# Reading a Designed Interface, Residue by Residue

The target is 4a-hydroxytetrahydrobiopterin dehydratase from Chloroflexota.

Target sequence: MSDVLLDHDQVRALLDEAGLTAWKVVENALERTFATEGWPTSLLLTNAIGYICEAAWHHADIHVSYNRVVVHLTTHSAGGITMKDVELARKIEEITMWRPAEGAALSGIQRPFVS

Starting binder, a 94-residue minibinder: SRLIIDFPAPEEDVRRLRALFDRELRAAVPPAIPIEFEERPATAEDLEGIPDPDADDLLQITLRFPAGLPHALELRAIMRASLVVLEIDREYRQ

This is the structural model for those sequences.
């Protein structure tokens, strides 16, 4: 689990295995673009991602706009993508895209929110 | 940059917005930490999906925070910037 660089094929295999279909490899980083419906959602999402990154002690580059939050993950000290980036991407996706199960006590948001 | 925030604003508001961000963000982080406030003419791509796209003289304003901020300061910057942007959003959505 050192800061060993992963090549693009290794990264794609890991993303596929984890079901992270919204994440892609762009140059030396993992990229996720979240579509949002306005500033409250964009900023709420950014703060949630900031929290997750703090807990992981690994940071993201975040670009926040009215209807979009773009996240880039890379391990700067290694010069590319490592398992730290893949694990953080999985957790970010898990938390930000979590929705209550059908039939659960929580009904969940009933409109497009974040994608 | 580690954190970048983009938003369009009328050219006439830029001086006020710069002062607002300067006051609010510098209260959250040490004065020596450079926070860049940049402006350029807004493009159609910048305005895509934004309510009221017909406003004239819009500038795209970009706030850039330096990479490598200590974790606590990064979180404070994110939180403070969020509050300021939400106030701006409320003003423009009138």
């Amino acid at each position: 689990m050192s800061d060993v660089l992963l090549d693009h094929d290794q990264v794609r295999a890991l993303l596929d295995e984890a079901g992270l279909t919204a994440w892609k490899v762009v140059e030396n980083a993992l990229e996720r673009t979240f579509a949002t419906e306005g500033w409250p959602t964009s900023l709420l999402l950014t703060n949630a991602i900031g929290y997750i990154c703090e807990a992981a002690w690994h940071h993201a580059d975040i670009h926040v706009s009215y209807n979009r939050v773009v996240v880039h993950l890379t391990t700067h000290s290694a010069g590319g993508i490592t398992m730290k980036d893949v694990e953080l991407a999985r957790k970010i996706e898990e938390i930000t895209m979590w929705r209550p199960a059908e039939g659960a006590a929580l009904s969940g948001i009933q409109r497009p929110f974040v994608s | 940059s580690r954190l970048i925030i983009d938003f369009p604003a009328p050219e006439e508001d830029v001086r006020r917005l710069r002062a607002l961000f300067d006051r609010e963000l510098r209260a959250a982080v040490p004065p020596a930490i450079p926070i860049e406030f940049e402006e350029r003419p807004a493009t159609a791509e910048d305005l895509e999906g934004i309510p009221d796209p017909d406003a004239d003289d819009l500038l795209q304003i970009t706030l850039r925070f330096p990479a490598g901020l200590p974790h606590a300061l990064e979180l404070r910057a994110i939180m403070r910037a969020s509050l300021v942007v939400l106030e701006i959003d409320r003003e423009y959505r009138q």

Every structure and every outcome below is computed, not measured: binding was judged from modelled complexes and how favorable their interfaces looked.

## The first strand and the middle of helix 2

Round one paired R2K with S82T. The binder's R2, near the start of its first strand, packed against the target's H59 and paired backbone to backbone with I62. S82, on the binder's helix 2, touched the target's L43 and hydrogen-bonded to N47. It seems from the predictions that the R2K, S82T variant binds the target less strongly than the starting design, which stayed the incumbent. K2 kept the strand pairing but swapped H59 for A60. T82 still met L43 but lost its hydrogen bond to N47, which may be part of the cost.

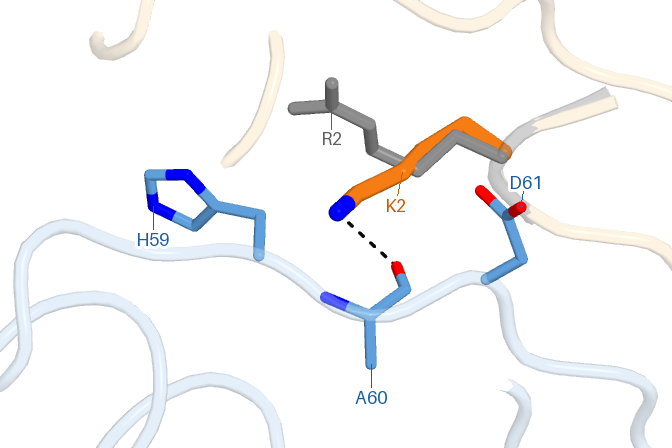
R2K, with the old side chain in gray, the new one in orange and the target's H59, A60 and D61 in blue. Throughout, dashed lines are the polar contacts of just the one model drawn; the description keeps to bonds found in a majority of the models.

## Helix 2 beside G50 and E54

The next round joined G68D to L75M. G68 sits in a binder loop with no steady contact to the target, while L75, on helix 2, packed on the target's G50 and E54. The predicted effect of the pair on binding was favorable, so both replacements were carried forward. D68 still touched nothing steadily, and M75 kept G50 but not E54. The contacts don't explain the gain, and the two replacements can't be separated.

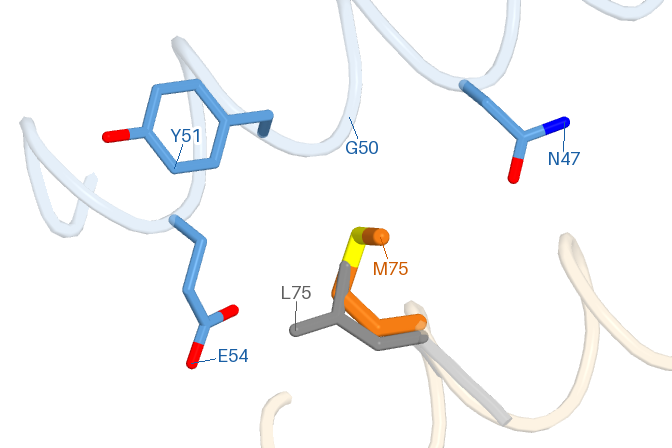
L75M beside the target's N47, G50, Y51 and E54.

Round three put leucine back with M75L and added E45A, leaving D68 in place. E45, a loop residue, had no steady contact; M75 packed on G50. Once scored, the E45A, M75L variant drew a strongly detrimental verdict, again a prediction, and the incumbent stood. L75 now held no steady contact, and nearby I78 lost its grip on the target's N47. Leucine's shorter reach may have mattered, though E45A shares the blame.

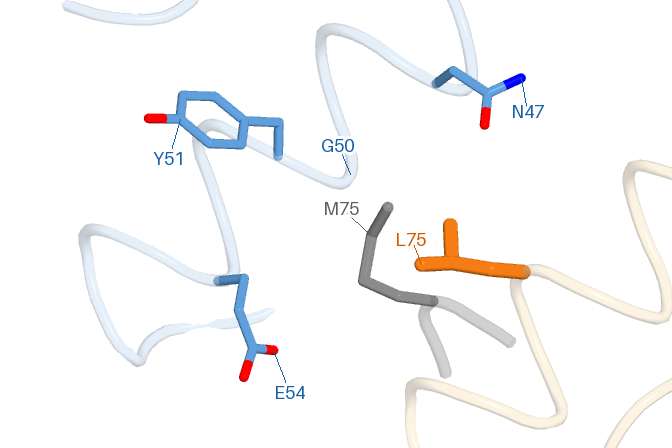
M75L beside the target's N47, G50, Y51 and E54.

Round four tried P34E and M79S. P34, on the binder's second strand, was clear of the target; M79, on helix 2, only grazed N47. Seemingly, the variant's affinity for the target is much lower than the incumbent's, as predicted, so neither replacement was kept. The model gave no trustworthy placement for the new side chains, so their contacts can't supply a reason.

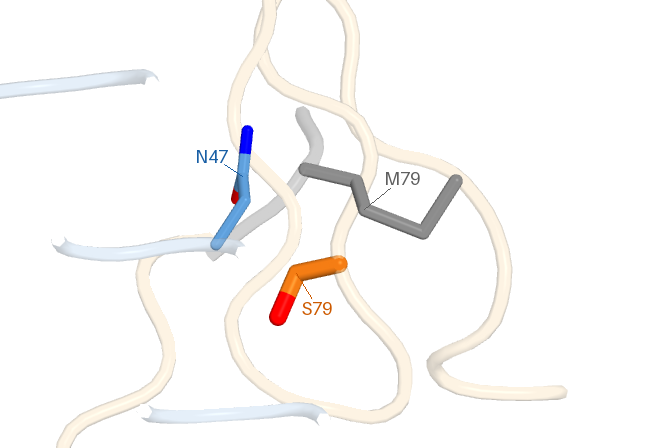
M79S next to the target's N47.

Round five returned to position 75 with M75K, alongside L86Y. M75 packed on G50, and L86, further along helix 2, nestled against the target's P40 and L43. It seems that the M75K, L86Y variant binds less strongly than the incumbent, by prediction, and it was dropped. K75 did form a salt bridge with the target's E54. But Y86 kept only a faint touch on L43, while I5 lost W39 and I78 lost N47. One new charge pair probably didn't repay that lost nonpolar contact.

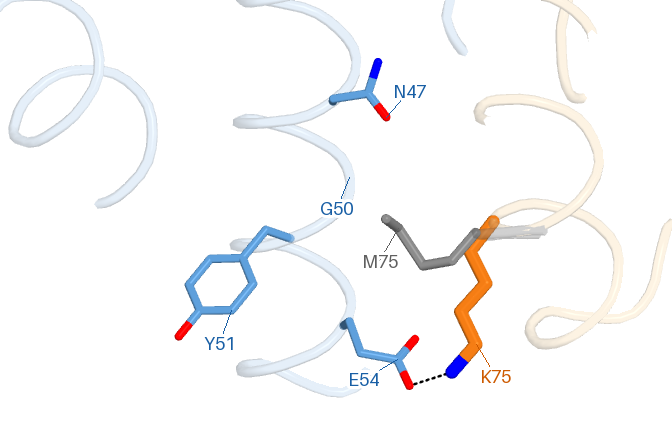
M75K beside the target's N47, G50, Y51 and E54.

## The strand edge from H63 to S65, and back to the helix

Round six made three replacements: I5G, D6R and E74N. On the first strand, I5 packed on the target's W39 and V64, while D6 hydrogen-bonded to H63 and S65 and paired with V64 through its backbone. On helix 2, E74 hydrogen-bonded to H59. The predicted effect on binding was strongly unfavorable, and the incumbent remained. No dependable arrangement emerged for the new residues. Still, glycine has no side chain to fill I5's nonpolar place, a likely part of the loss.

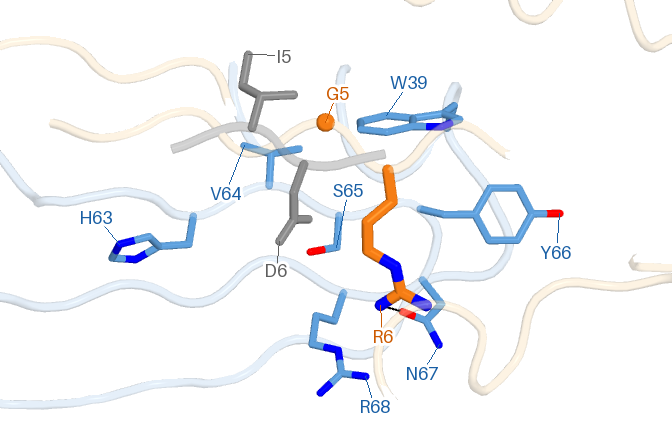
I5G and D6R near the target's W39, H63, V64, S65, Y66, N67 and R68.

Round seven repeated E45A and M75L and added R90F. As before, E45 had no steady contact and M75 packed on G50; R90, late in helix 2, also had none. Scoring the triple variant gave a predicted verdict of heavily detrimental, and the incumbent held. None of the three new side chains made steady contact with the target. The lost packing on G50 may contribute, but the contacts say little about the rest.

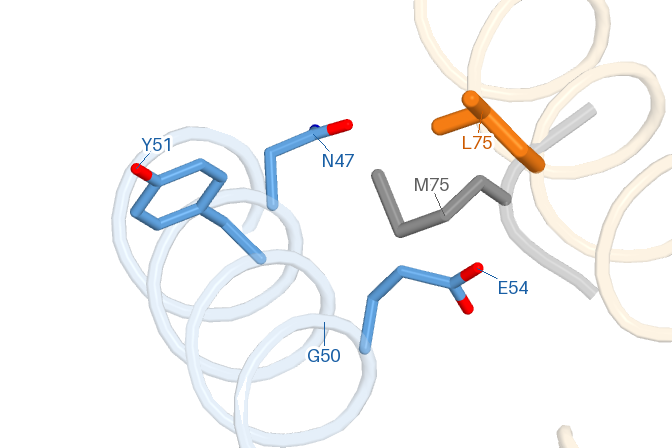
M75L, from the variant that also carries E45A and R90F, beside the target's N47, G50, Y51 and E54.

Round eight brought in two tyrosines, M75Y and D89Y. M75 packed on G50; D89, near the end of helix 2, packed on the target's W39. Seemingly, this variant's predicted affinity is far lower than the incumbent's, and neither tyrosine was kept. Yet Y75 packed on G50 and E54 and hydrogen-bonded to G50's backbone, while Y89 reached both W39 and Y66. I78 lost N47. Perhaps the added bulk disturbed the helix's fit, since contact at the two sites grew.

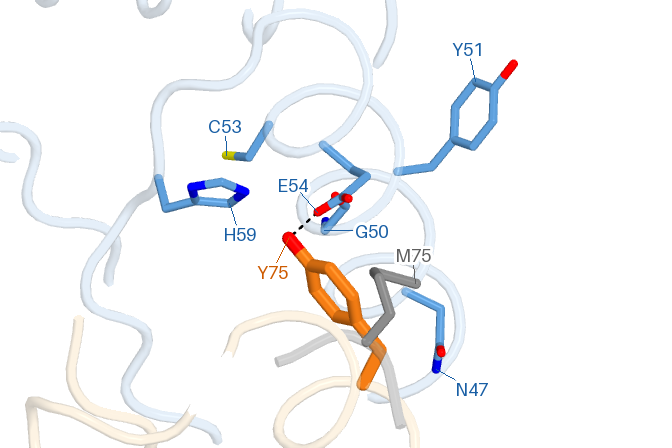
M75Y with the target's N47, G50, Y51, C53, E54 and H59.

Round nine combined D6N with M75T. D6 hydrogen-bonded to H63 and S65 and paired with V64; M75 packed on G50. It seems, on the model's evidence, that the D6N, M75T variant binds more strongly than the incumbent, and it took over. N6 kept the V64 pairing and the bond to S65 but gave up H63. T75 hydrogen-bonded to the target's E54, a plausible benefit of a small polar side chain there. S1 and R2 also gained contacts with H59 and D61, while I78 lost N47. Which replacement helped remains open.

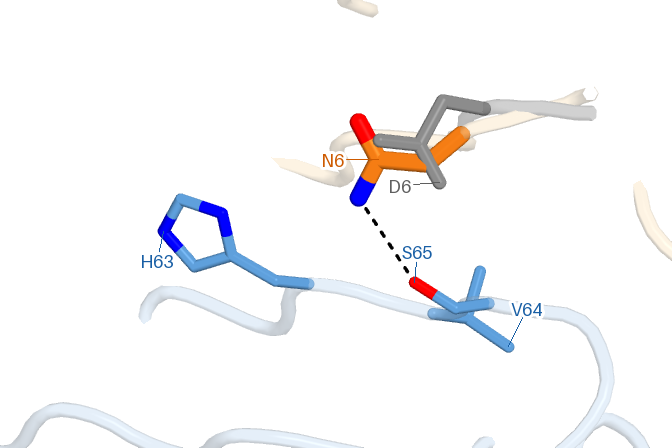
D6N facing the target's H63, V64 and S65.

## The W39, P40 and L43 patch, with its neighbors

Round ten changed two helix 2 residues, S82A and L86F. S82 touched L43 and hydrogen-bonded to N47; L86 packed on W39, P40 and L43. The predicted effect was markedly unfavorable, and the incumbent stayed. F86 still met all three of its target residues, but A82 only brushed L43 and lost the bond to N47. Alanine has no hydroxyl to make that bond, a likely contributor, though phenylalanine's extra size can't be ruled out.

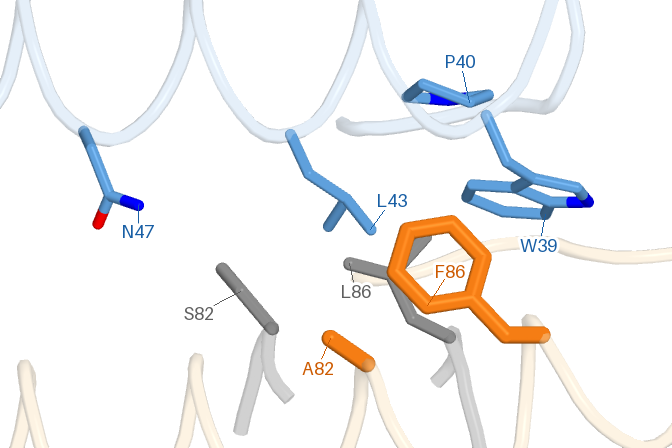
S82A and L86F against the target's W39, P40, L43 and N47.

Round eleven paired F7W with T75Y. F7, at the end of the contacting stretch of strand 1, packed on W39; T75 hydrogen-bonded to E54. The scored variant earned a severely detrimental verdict, as a prediction, and was set aside. The modelled placement was too uncertain to read new contacts from. Both replacements add aromatic bulk, which may have been hard to accommodate, but the round can't say at which site.

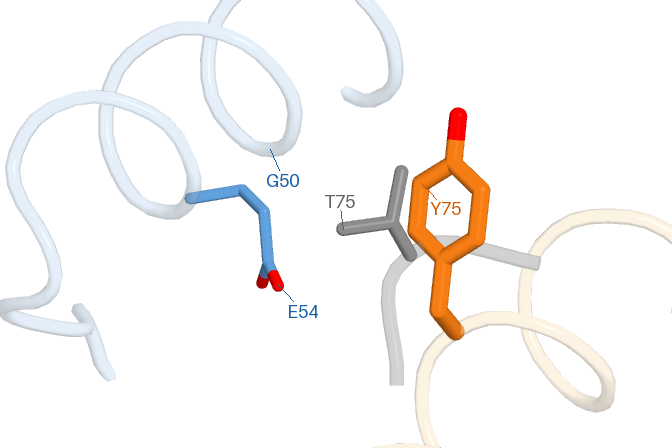
T75Y beside the target's G50 and E54.

Round twelve tested N6D, E12R and M79S. N6 bonded to S65 and paired with V64, E12 on helix 1 was clear of the target, and M79 made a backbone hydrogen bond to N47. Seemingly, the predicted affinity is lower than the incumbent's, so none of the three was adopted. D6 regained its hydrogen bond to H63, and R2 bonded to H59 but lost D61. S79 barely met N47, without the backbone bond, which may account for some of the loss.

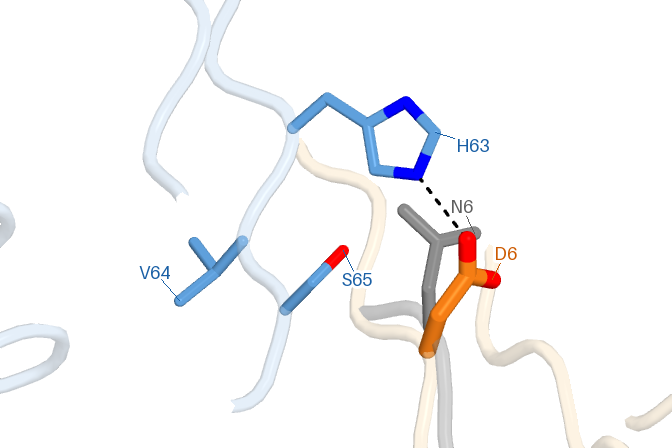
N6D, from the variant that also carries E12R and M79S, facing the target's H63, V64 and S65.

## The H59 and E54 corner, and the loop by N67

Round thirteen made L3V and H71N. L3, on strand 1, packed on I62; H71, on helix 2, lay against E54, W57 and H59 and hydrogen-bonded to H59. It seems that this variant is predicted to bind far less strongly than the incumbent, which was retained. V3 shifted to T46, and N71 kept only a hydrogen bond to E54. Asparagine is smaller and not aromatic, so it probably can't cover the same surface.

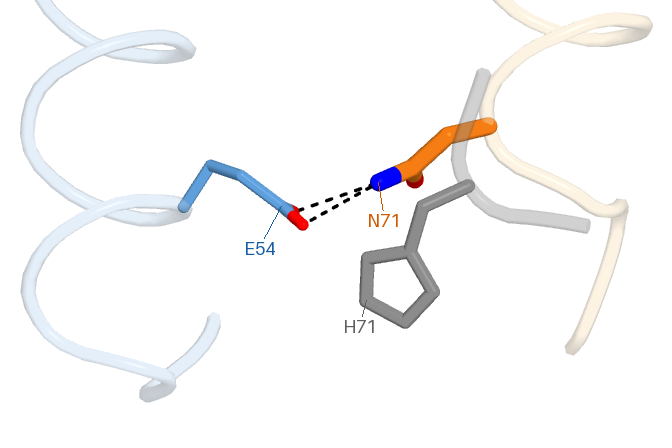
H71N beside the target's E54, with the old binder laid onto the new pose.

Round fourteen replaced three residues: E48K, A72L and E74R. E48, in a loop, made a backbone hydrogen bond to N67. On helix 2, A72 grazed E54 and E74 hydrogen-bonded to H59. The predicted effect on binding was deeply unfavorable, and the incumbent survived. K48 kept its backbone bond, and R74 gained a salt bridge with E54 while still holding H59. L72 found no steady contact, T75 lost its bond to E54 and I5 lost V64. The new charge pair apparently didn't make up for the disruption.

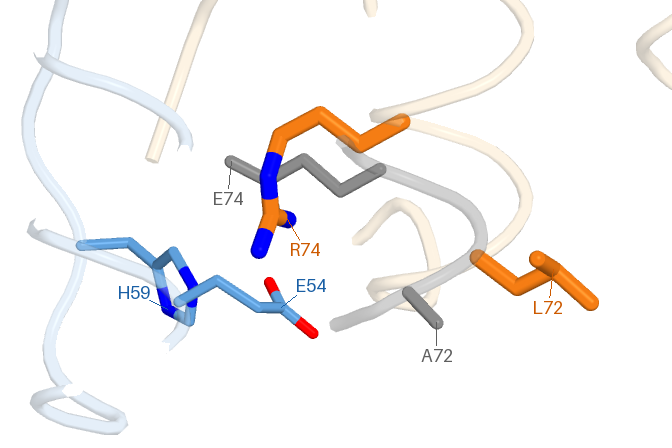
A72L and E74R near the target's E54 and H59.

Round fifteen combined N6D with P30D and P34E. N6 again bonded to S65 and paired with V64; P30, in a loop, and P34, on strand 2, had no steady contact. When scored, the triple variant received a beneficial verdict, by prediction, and all three replacements were carried forward. D6 recovered its hydrogen bond to H63 and kept the V64 pairing. D30 and E34 still touched nothing steadily, and R2 lost its salt bridge with D61. The contacts don't settle where the gain came from.

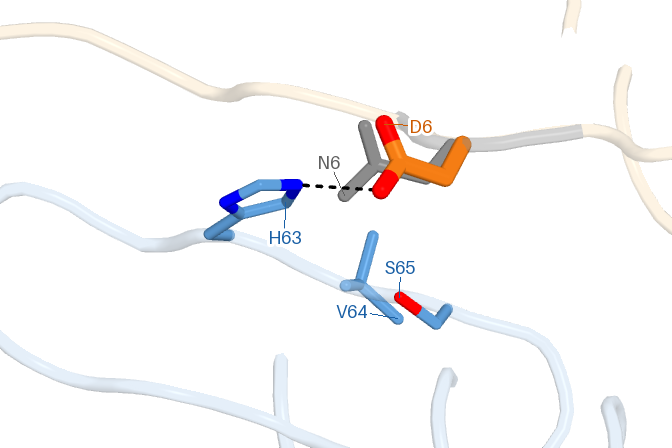
N6D, from the variant that also carries P30D and P34E, facing the target's H63, V64 and S65.

Round sixteen tried E48R and L86M. E48 made its backbone bond to N67, and L86 packed on W39, P40 and L43. Seemingly, the variant's predicted affinity is about the same as the incumbent's, so the incumbent was left unchanged. R48 kept the backbone bond and added packing on N67; M86 held the same three residues. Methionine is also flexible and nonpolar, which probably makes it a fair stand-in for leucine.

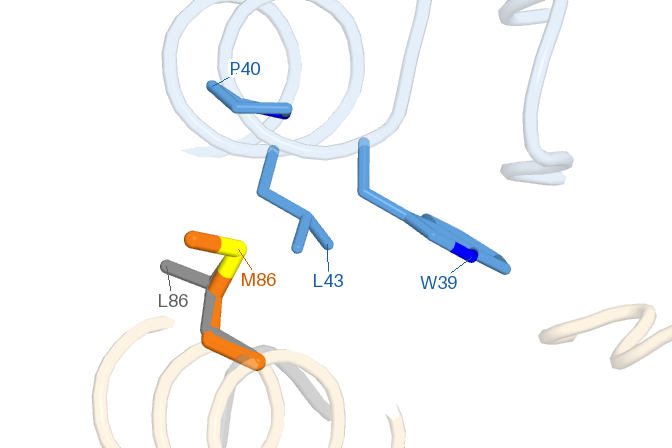
L86M against the target's W39, P40 and L43.

## The final design

The best design overall is the round fifteen variant. It differs from the start by P30D, P34E, G68D and L75T, and is predicted to bind far better.

Final binder sequence: SRLIIDFPAPEEDVRRLRALFDRELRAAVDPAIEIEFEERPATAEDLEGIPDPDADDLLQITLRFPADLPHALETRAIMRASLVVLEIDREYRQ

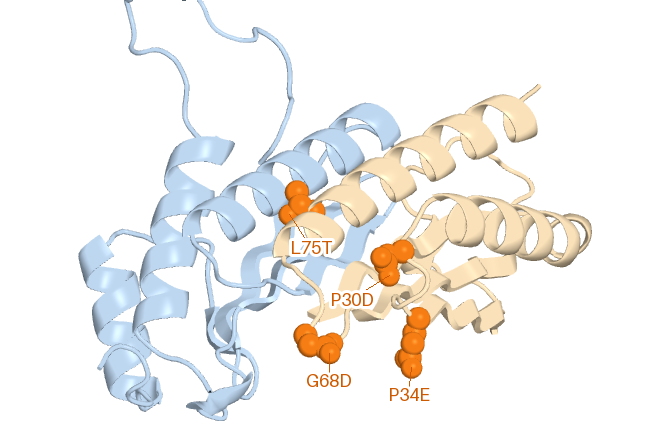
The whole final complex, with the target in pale blue, the binder in pale orange and the side chains that differ from the start as orange spheres.

## What this target wants from a binder

The predictions favor a binder strand laid along the target's D61 to S65 edge, with nonpolar side chains at I5 and F7 facing W39. Position 6 suits a small polar residue: aspartate and asparagine each appeared in improved designs, so the choice between them is unsettled, while arginine appeared only in a heavily losing trio.

On helix 2, V85 and L86 cover the nonpolar patch of W39, P40 and L43. At 86, leucine or methionine looks safer than tyrosine or phenylalanine, though each was tested with a partner. S82 seems worth keeping for its bond to N47, since both threonine and alanine lost it in weaker variants. M79 also looks worth keeping: both variants with serine there fell behind.

Near E54 and H59, the predictions favor H71, E74 and a compact, polar T75. Tyrosine at 75 lost heavily in two different pairings, and salt bridges to E54 from K75 or R74 didn't rescue their variants. The things to avoid, then, are extra bulk at 75, lost nonpolar cover over W39, and trusting a new charge pair to pay for broken contacts. The acidic replacements at 30, 34 and 68 came with gains but touch nothing steadily, so their roles remain open.